# Nanobody substitutions at the Sin1 CRIM interface

The target was the CRIM domain of Sin1, a subunit of target of rapamycin complex 2 from Schizosaccharomyces pombe: TSALRALLEHKENSSQNGPLAENFATFSGHAESNALRLNIYFPSSESPSKPLFVELRKNVLVSEAIGYILLQYVNQQLVPPIEDEAQNPNYWNLRIVEDDGELDEDFPALDRVGPLSKFGFDAFALVKATPAQIKENQ

The starting binder was a nanobody (VHH): EVQLVESGGGLVQPGGSLTLSCAASGSTSGISLWAWYRQAPGKKRELVAGIIGPGVTYYADSVKGRFTISRDNAKNSVYLQMNSLRAEDTAVYYCAVRPAGPSSKFHWGQGTLVTVSS

Predicted starting complex, target first:
């Protein structure tokens, strides 16, 4: 009752983020016992060493995970706010991280069409794509 | 703890070949990244080649086509076949591994010197 009402209110607030929510909320692993449970770092945020915990469906593709992660960034009101144009998964890539969430600058961004679970890591960084990468990601 | 034993470095002439080996022992279950790095005098350490996950390989542009990384999971070992060596390949080469999981860190070997000189 009141716990159910609170849950419904929370889901309603998440879905109010427009196109990100409409396209990517479905990849939540919240209700799944075998979910991917990940720490996501945001090097472009004001707290680059503090990860956001996310739960994703086990079989999610890297591209789908990027969209869901963007949704979580927006919903959690992380700073700086992402401009509307950049609330698009194609403007971002996932990359592996080193100790304490630092980027591994030498490894390429993950292949967007592959399952995220295939890589075997529990942590990644969401990184701005370069203009050339944005064109490639489309 | 993981322990790494590197071998195969030495002096070689330009155009020559060398195979580096790295065997991991100890707590090796869950290693999901195997890599070779190198550090030339006066330069920052750089990634040369790596294998992540089920076998996705990466090579630095400077070694692509000349070096081959391979892995033997049964022996917990990684290899770097270096062909067509050049003077600019002279460096200390380091084996590095990283387990999967939260707060994972690279574990580093002590390094093996490769000198390419005529």
């Amino acid at each position: 009752t009141s716990a159910l009402r609170a849950l419904l209110e929370h889901k309603e607030n998440s879905s109010q983020n427009g196109p990100l929510a409409e396209n990517f909320a479905t990849f939540s692993g919240h209700a799944e016992s075998n979910a991917l449970r990940l720490n996501i770092y945001f090097p472009s945020s004001e707290s680059p060493s503090k990860p956001l915990f996310v739960e994703l469906r086990k079989n999610v593709l890297v591209s789908e995970a990027i969209g869901y992660i963007l949704l979580q960034y927006v919903n959690q009101q992380l700073v700086p706010p992402i401009e509307d144009e950049a609330q698009n998964p194609n403007y971002w890539n996932l990359r592996i991280v080193e100790d304490d969430g630092e980027l591994d600058e030498d490894f390429p961004a993950l292949d967007r069409v592959g399952p995220l679970s295939k890589f075997g890591f529990d942590a990644f960084a969401l990184v701005k794509a370069t203009p050339a990468q944005i064109k490639e990601n489309q | 703890e993981v322990q790494l034993v590197e071998s195969g470095g030495g002096l070689v002439q330009p155009g020559g070949s060398l195979t580096l080996s790295c065997a991991a022992s100890g707590s090796t279950s869950g290693i999901s990244l195997w890599a070779w790095y190198r550090q030339a005098p006066g330069k920052k350490r750089e990634l040369v080649a790596g294998i992540i996950g089920p076998g996705v390989t990466y090579y630095a542009d400077s070694v692509k086509g000349r070096f081959t990384i391979s892995r033997d999971n049964a022996k917990n070992s990684v290899y770097l076949q270096m062909n067509s060596l050049r003077a600019e390949d002279t460096a200390v080469y380091y084996c590095a591994v990283r387990p999967a999981g939260p707060s994972s860190k690279f574990h580093w070997g002590q390094g093996t010197l490769v000198t390419v000189s005529s």

The site on the target combined a hydrophobic patch (Ile96, Phe107, Pro108, Phe119 and Phe121) with acidic residues (Glu98, Asp99, Asp104, Asp106 and Asp122), and also took in Val97, Lys118 and Gly120. All structures and changes in binding were computed, not measured.

Each mutant was built from and compared with the template, the best design at that point. Numbering is sequential along each chain, and residues belong to the binder unless assigned to the target.

## CDR1 and CDR2

S32N+P54A was predicted to improve binding greatly. The starting design had no reliable docked position, whereas here Asn32 hydrogen-bonded to the backbone of target Phe119 and rested against target Gly120 and Phe121. Ala54 formed a backbone-to-backbone hydrogen bond with target Lys118. Asparagine reaches farther than serine, and alanine has a backbone NH that proline lacks, so either could have contributed. This mutant became the template.

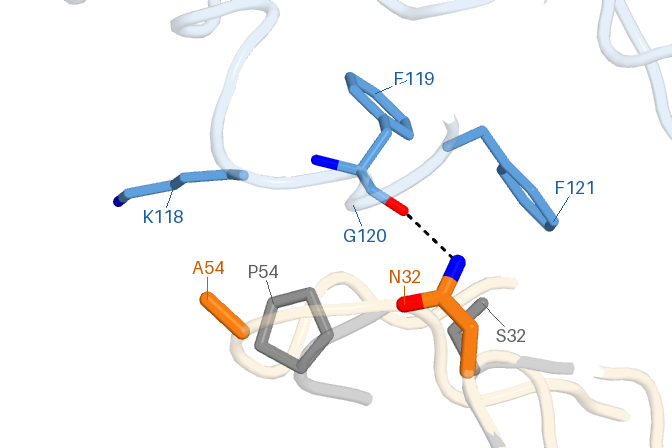
S32N+P54A beside target Lys118, Phe119, Gly120 and Phe121, with old side chains gray, new ones orange and target residues blue. These views use one predicted model apiece and draw its polar contacts as dashes; a bond that most other predictions lack is treated as absent in the text.

## CDR3 and the surrounding contacts

P99M+S103K came out behind in the prediction and was dropped. Both positions stayed peripheral, with residue 99 grazing target Phe121 and residue 103 grazing target Asp99. The added lysine made no salt bridge, while Arg98 lost its bridge to target Glu98. Those contacts did not clearly explain the decline.

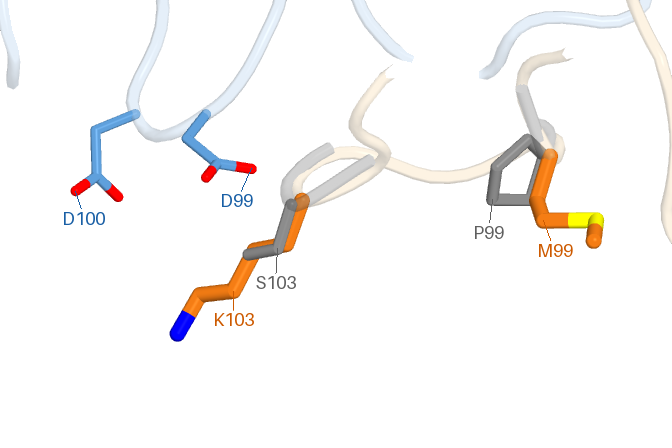
P99M+S103K with target Asp99 and Asp100.

K105Y was predicted to be harmless but offered no gain, so the template stood. Lys105 had formed a salt bridge with target Asp99, whereas tyrosine found no lasting partner. The bridge from Arg98 to target Glu98 also disappeared, suggesting that neither charge pair was essential.

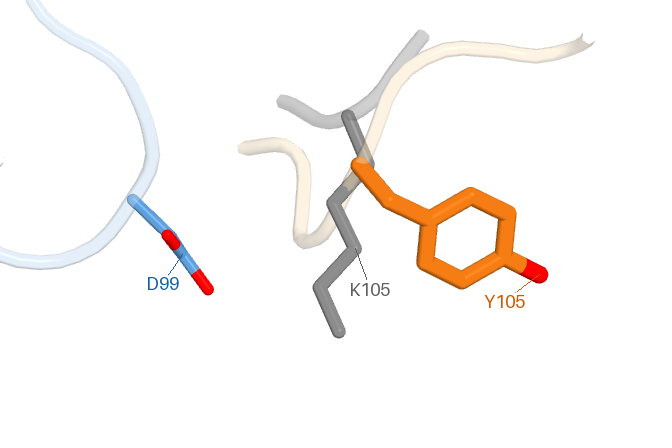
K105Y beside target Asp99.

For R98Q+A100F the predicted effect was neutral, and the pair was not kept. Gln98 gave up arginine's salt bridges to target Glu98 and Asp104 but preserved the hydrogen bond to the target Val97 backbone and the packing against target Phe121. Phe100 settled against that same ring, which alanine had only brushed. The two changes may have been minor or may have cancelled.

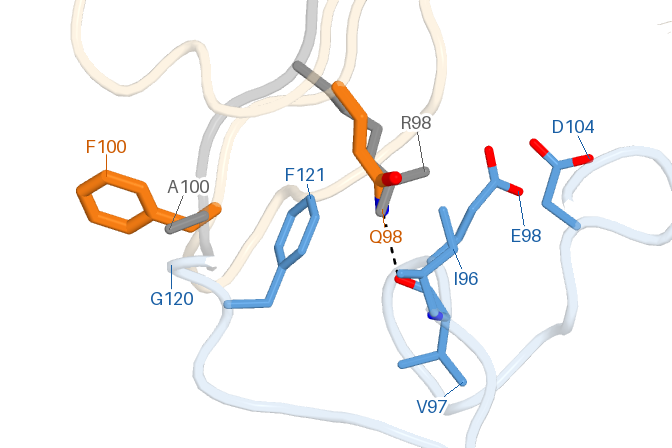
R98Q+A100F with target Val97, Glu98, Asp104 and Phe121.

Y58V+R98I came out level in the prediction, leaving the template in place. Val58 lost tyrosine's packing against target Pro108, and Ile98 retained only the contact with target Phe121. New interactions elsewhere, including a salt bridge from Arg45 to target Asp106, may have compensated.

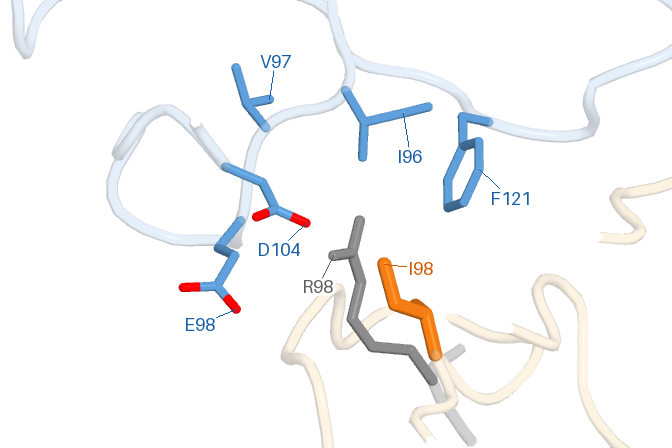
R98I with target Ile96, Val97, Glu98, Asp104 and Phe121.

N32S+P102Y was predicted to impair binding severely and was discarded. Ser32 bonded to the backbone of target Gly120 in place of target Phe119. Tyr102 leaned on target Ala123, where proline had made only glancing contact, and Lys105 lost its salt bridge to target Asp99. Either substitution could have been responsible.

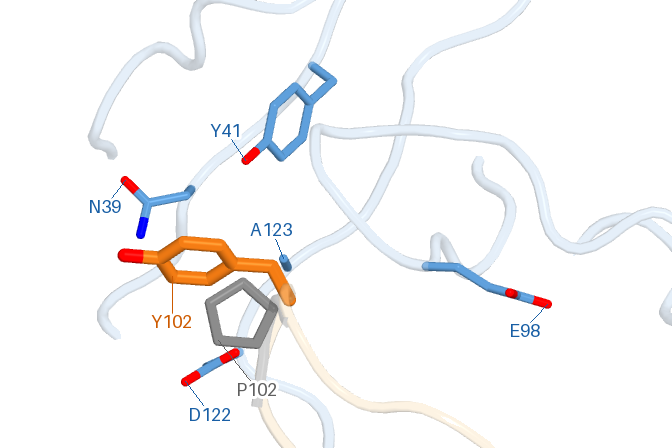
P102Y among target Asn39, Tyr41, Glu98, Asp122 and Ala123.

R98Q+S103D came out slightly ahead in the prediction and became the template. Gln98 again held target Val97 and Phe121 without arginine's salt bridges, while Asp103 had no consistent contact. Elsewhere, Phe106 gained packing and a backbone hydrogen bond with target Glu98, and Tyr37 moved its hydrogen bond from target Asp106 to target Asp104. The small benefit may therefore have been indirect.

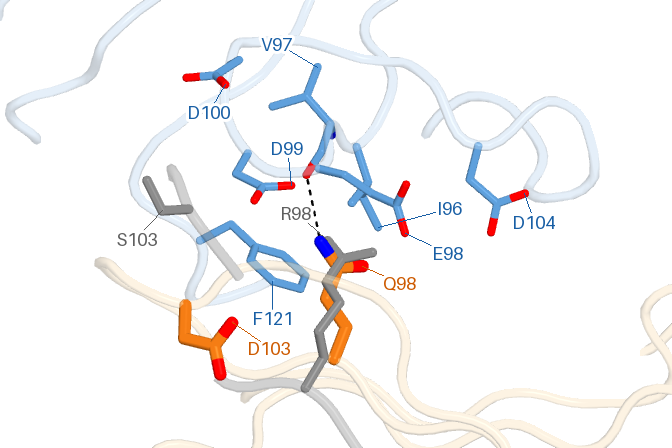
R98Q+S103D with target Val97, Glu98, Asp99, Asp104 and Phe121.

## The loops around target Phe119 and Phe121

The predicted effect of N32S+G55D was strongly negative, and the template was retained. Asn32 had bonded to the target backbone and Gly55 had lacked a stable contact, but the mutant could not be placed reliably. Loss of asparagine was a plausible cause, although replacing a flexible glycine might also have strained CDR2.

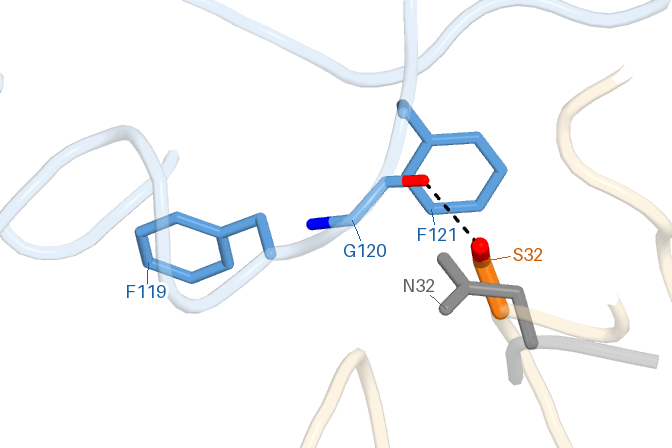
N32S beside target Phe119, Gly120 and Phe121.

N32M alone was predicted to be very harmful and was rejected. No dependable binding geometry remained. Methionine is longer than asparagine and lacks its amide, which suggested that the backbone around target Phe119 called for a compact hydrogen-bonding partner.

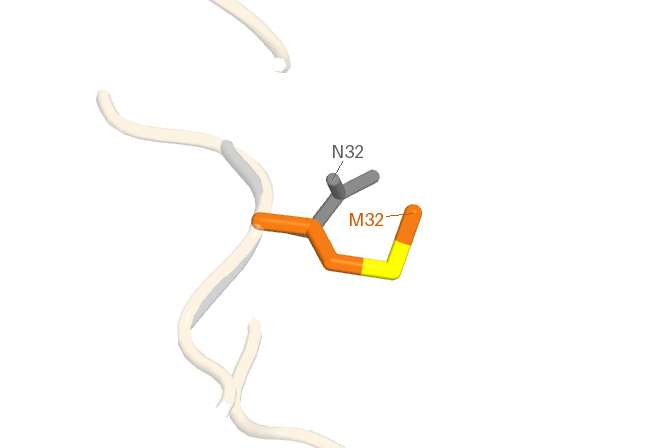
N32M, with the previous binder superimposed on the new pose.

V56W+Q98Y fell far behind in the prediction and was set aside. Trp56 touched target Pro115 and Lys118 but gave up valine's contact with target Phe119. Tyr98 kept glutamine's contacts and added target Ile96, yet Leu33 and Ile52 both lost their packing against target Phe121. One or both larger rings may have disturbed the fit over the hydrophobic patch.

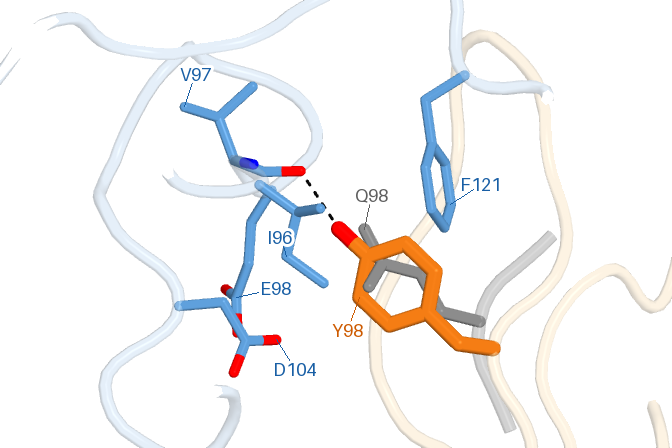
Q98Y with target Ile96, Val97, Glu98, Asp104 and Phe121.

N32V+Q98V was predicted to impair binding sharply and was not carried forward. The original amides had bonded to the backbone of target Phe119 and Val97, which valine side chains cannot do, and the mutant had no well-defined pose. Because isoleucine had been tolerated at position 98, position 32 was the likelier cause.

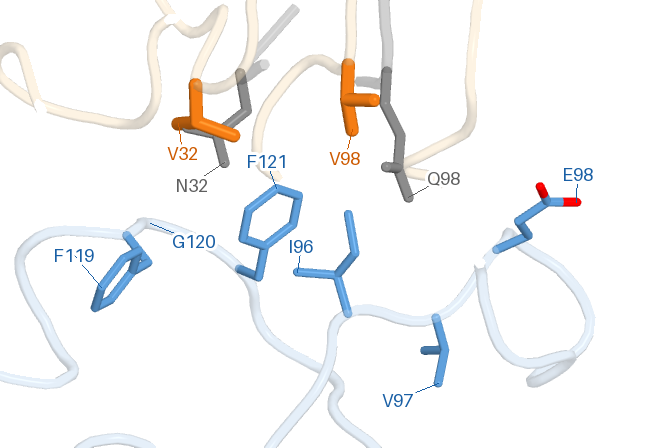
N32V+Q98V with target Val97, Phe119, Gly120 and Phe121.

I52F+S104E had a large negative predicted effect and was discarded. Ile52 had nestled against target Phe107, Phe119 and Phe121, and the Ser104 backbone had paired with that of target Asp99. The mutant's placement was uncertain. Phenylalanine may have crowded the aromatic cluster, or glutamate may have been repelled by the acidic strand.

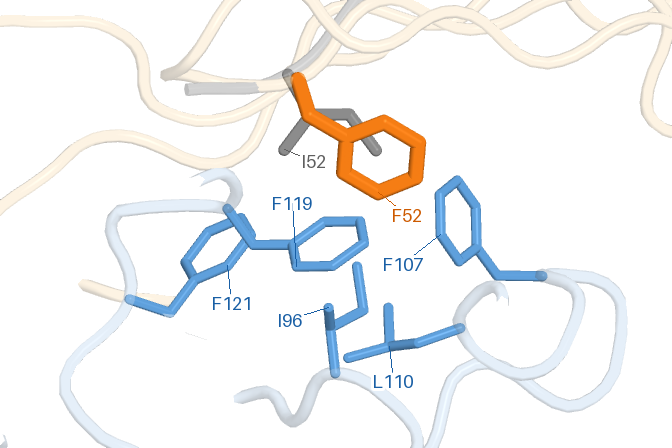
I52F among target Ile96, Phe107, Leu110, Phe119 and Phe121.

N32S+F106K left predicted binding about the same, and the template stayed. Ser32 again shifted the hydrogen bond from target Phe119 to target Gly120. Lys106 formed salt bridges with target Glu98 and Asp104, against which phenylalanine had packed. A gain at one position may have masked a loss at the other.

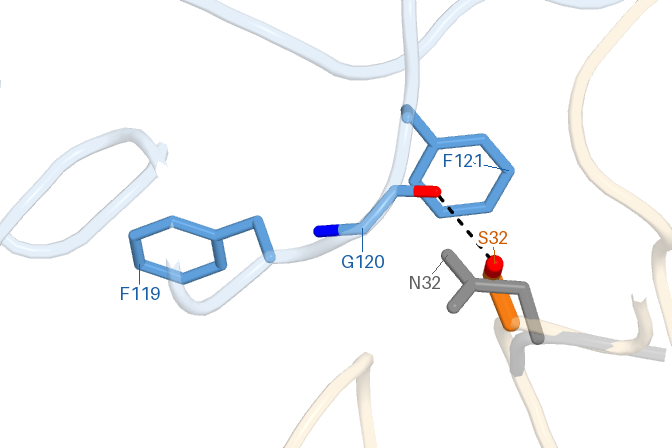
N32S with target Phe119, Gly120 and Phe121.

A54P+Q98M was predicted to be harmless but did not displace the template. Pro54 lost the backbone bond to target Lys118, and Met98 exchanged the bond to target Val97 for packing against target Ile96. Several hydrophobic contacts lapsed, while Arg45 gained a salt bridge to target Asp104. Tolerance of proline here suggested that Asn32 had supplied much of the first mutant's gain.

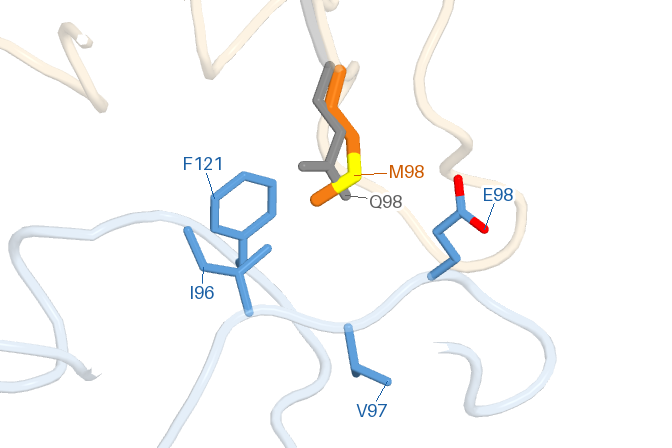
Q98M with target Ile96, Val97, Glu98 and Phe121.

## CDR3 along the acidic strand

F106K alone was predicted to be helpful and became the template. Lysine kept the backbone hydrogen bond to target Glu98 and replaced aromatic packing with salt bridges to target Glu98 and Asp104. A positive charge probably suited these carboxylates better than a nonpolar ring. This mutant differed from N32S+F106K only at position 32, again favoring asparagine over serine.

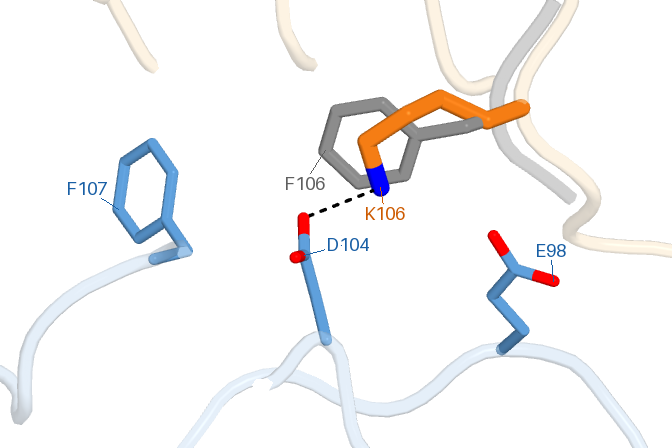
F106K beside target Glu98, Asp104 and Phe107.

S104Y came out even in the prediction and was not adopted. Tyrosine kept a backbone bond to target Asp99, hydrogen-bonded to target Asp122 and lay against target Glu98, Phe121 and Ala123. Lys105 meanwhile lost its contacts with target Asp99, and the broader footprint at position 104 brought no net advantage.

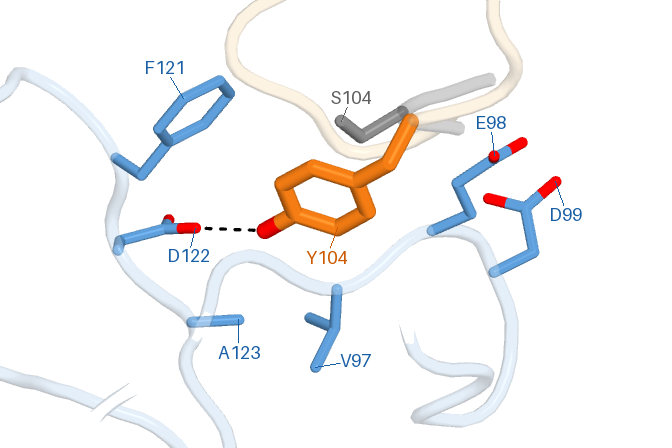
S104Y with target Glu98, Asp99, Phe121, Asp122 and Ala123.

K105R made no appreciable difference to predicted binding, so lysine stayed. Arginine kept the salt bridge to target Asp99 and added others to target Asp100 and Glu102. Together with K105Y, this suggested that charge pairs at this position contributed little, perhaps because water competed for them.

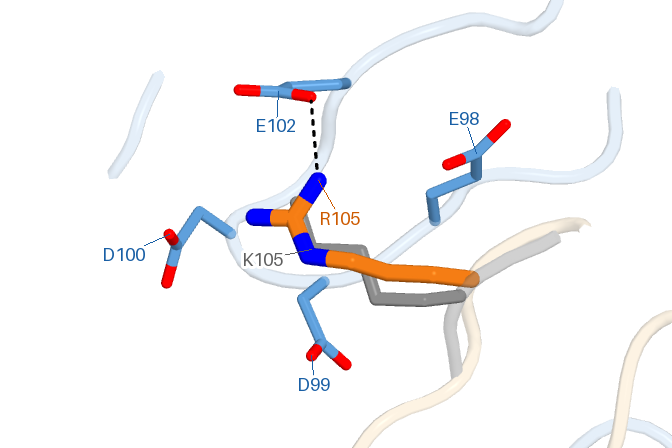
K105R with target Glu98, Asp99, Asp100 and Glu102.

## The whole interface

The best design carried S32N+P54A+R98Q+S103D+F106K, had a confidently modelled interface and came out far ahead of the start in the prediction: EVQLVESGGGLVQPGGSLTLSCAASGSTSGINLWAWYRQAPGKKRELVAGIIGAGVTYYADSVKGRFTISRDNAKNSVYLQMNSLRAEDTAVYYCAVQPAGPDSKKHWGQGTLVTVSS

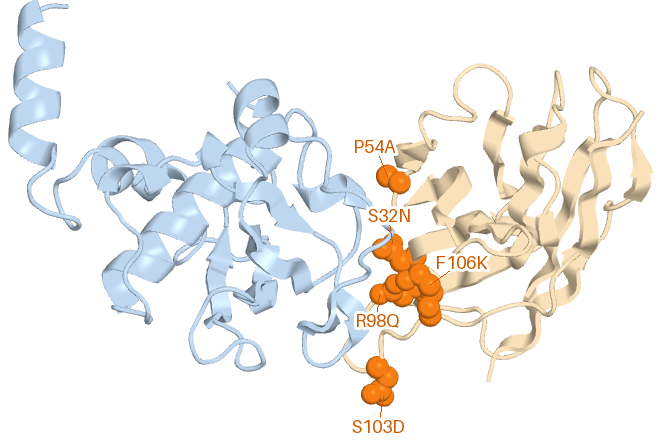
The final complex, with the target pale blue, the binder pale orange and side chains that differ from the start as orange spheres.

The predictions favored a binder that combined hydrogen bonds to the target backbone, close hydrophobic packing and a well-placed positive charge. The clearest preferences were asparagine at position 32, bonded to target Phe119, and lysine at position 106, paired with target Glu98 and Asp104. Leu33, Leu47, Ile52, Val56 and Tyr58 covered the hydrophobic patch, although none was varied alone. Position 98 accepted glutamine, arginine, isoleucine or methionine, all lying against target Phe121, and positions 54, 104 and 105 also allowed some variety.

The predictions argued against nonpolar residues or serine at position 32. Less certainly, because the evidence came from paired substitutions, they disfavored large aromatics at positions 52, 56 and 98 and glutamate at position 104. Positive charge was not generally rewarded despite the acidic site: it was predicted to help at position 106, but added contacts at positions 104 and 105 were not enough to improve a design.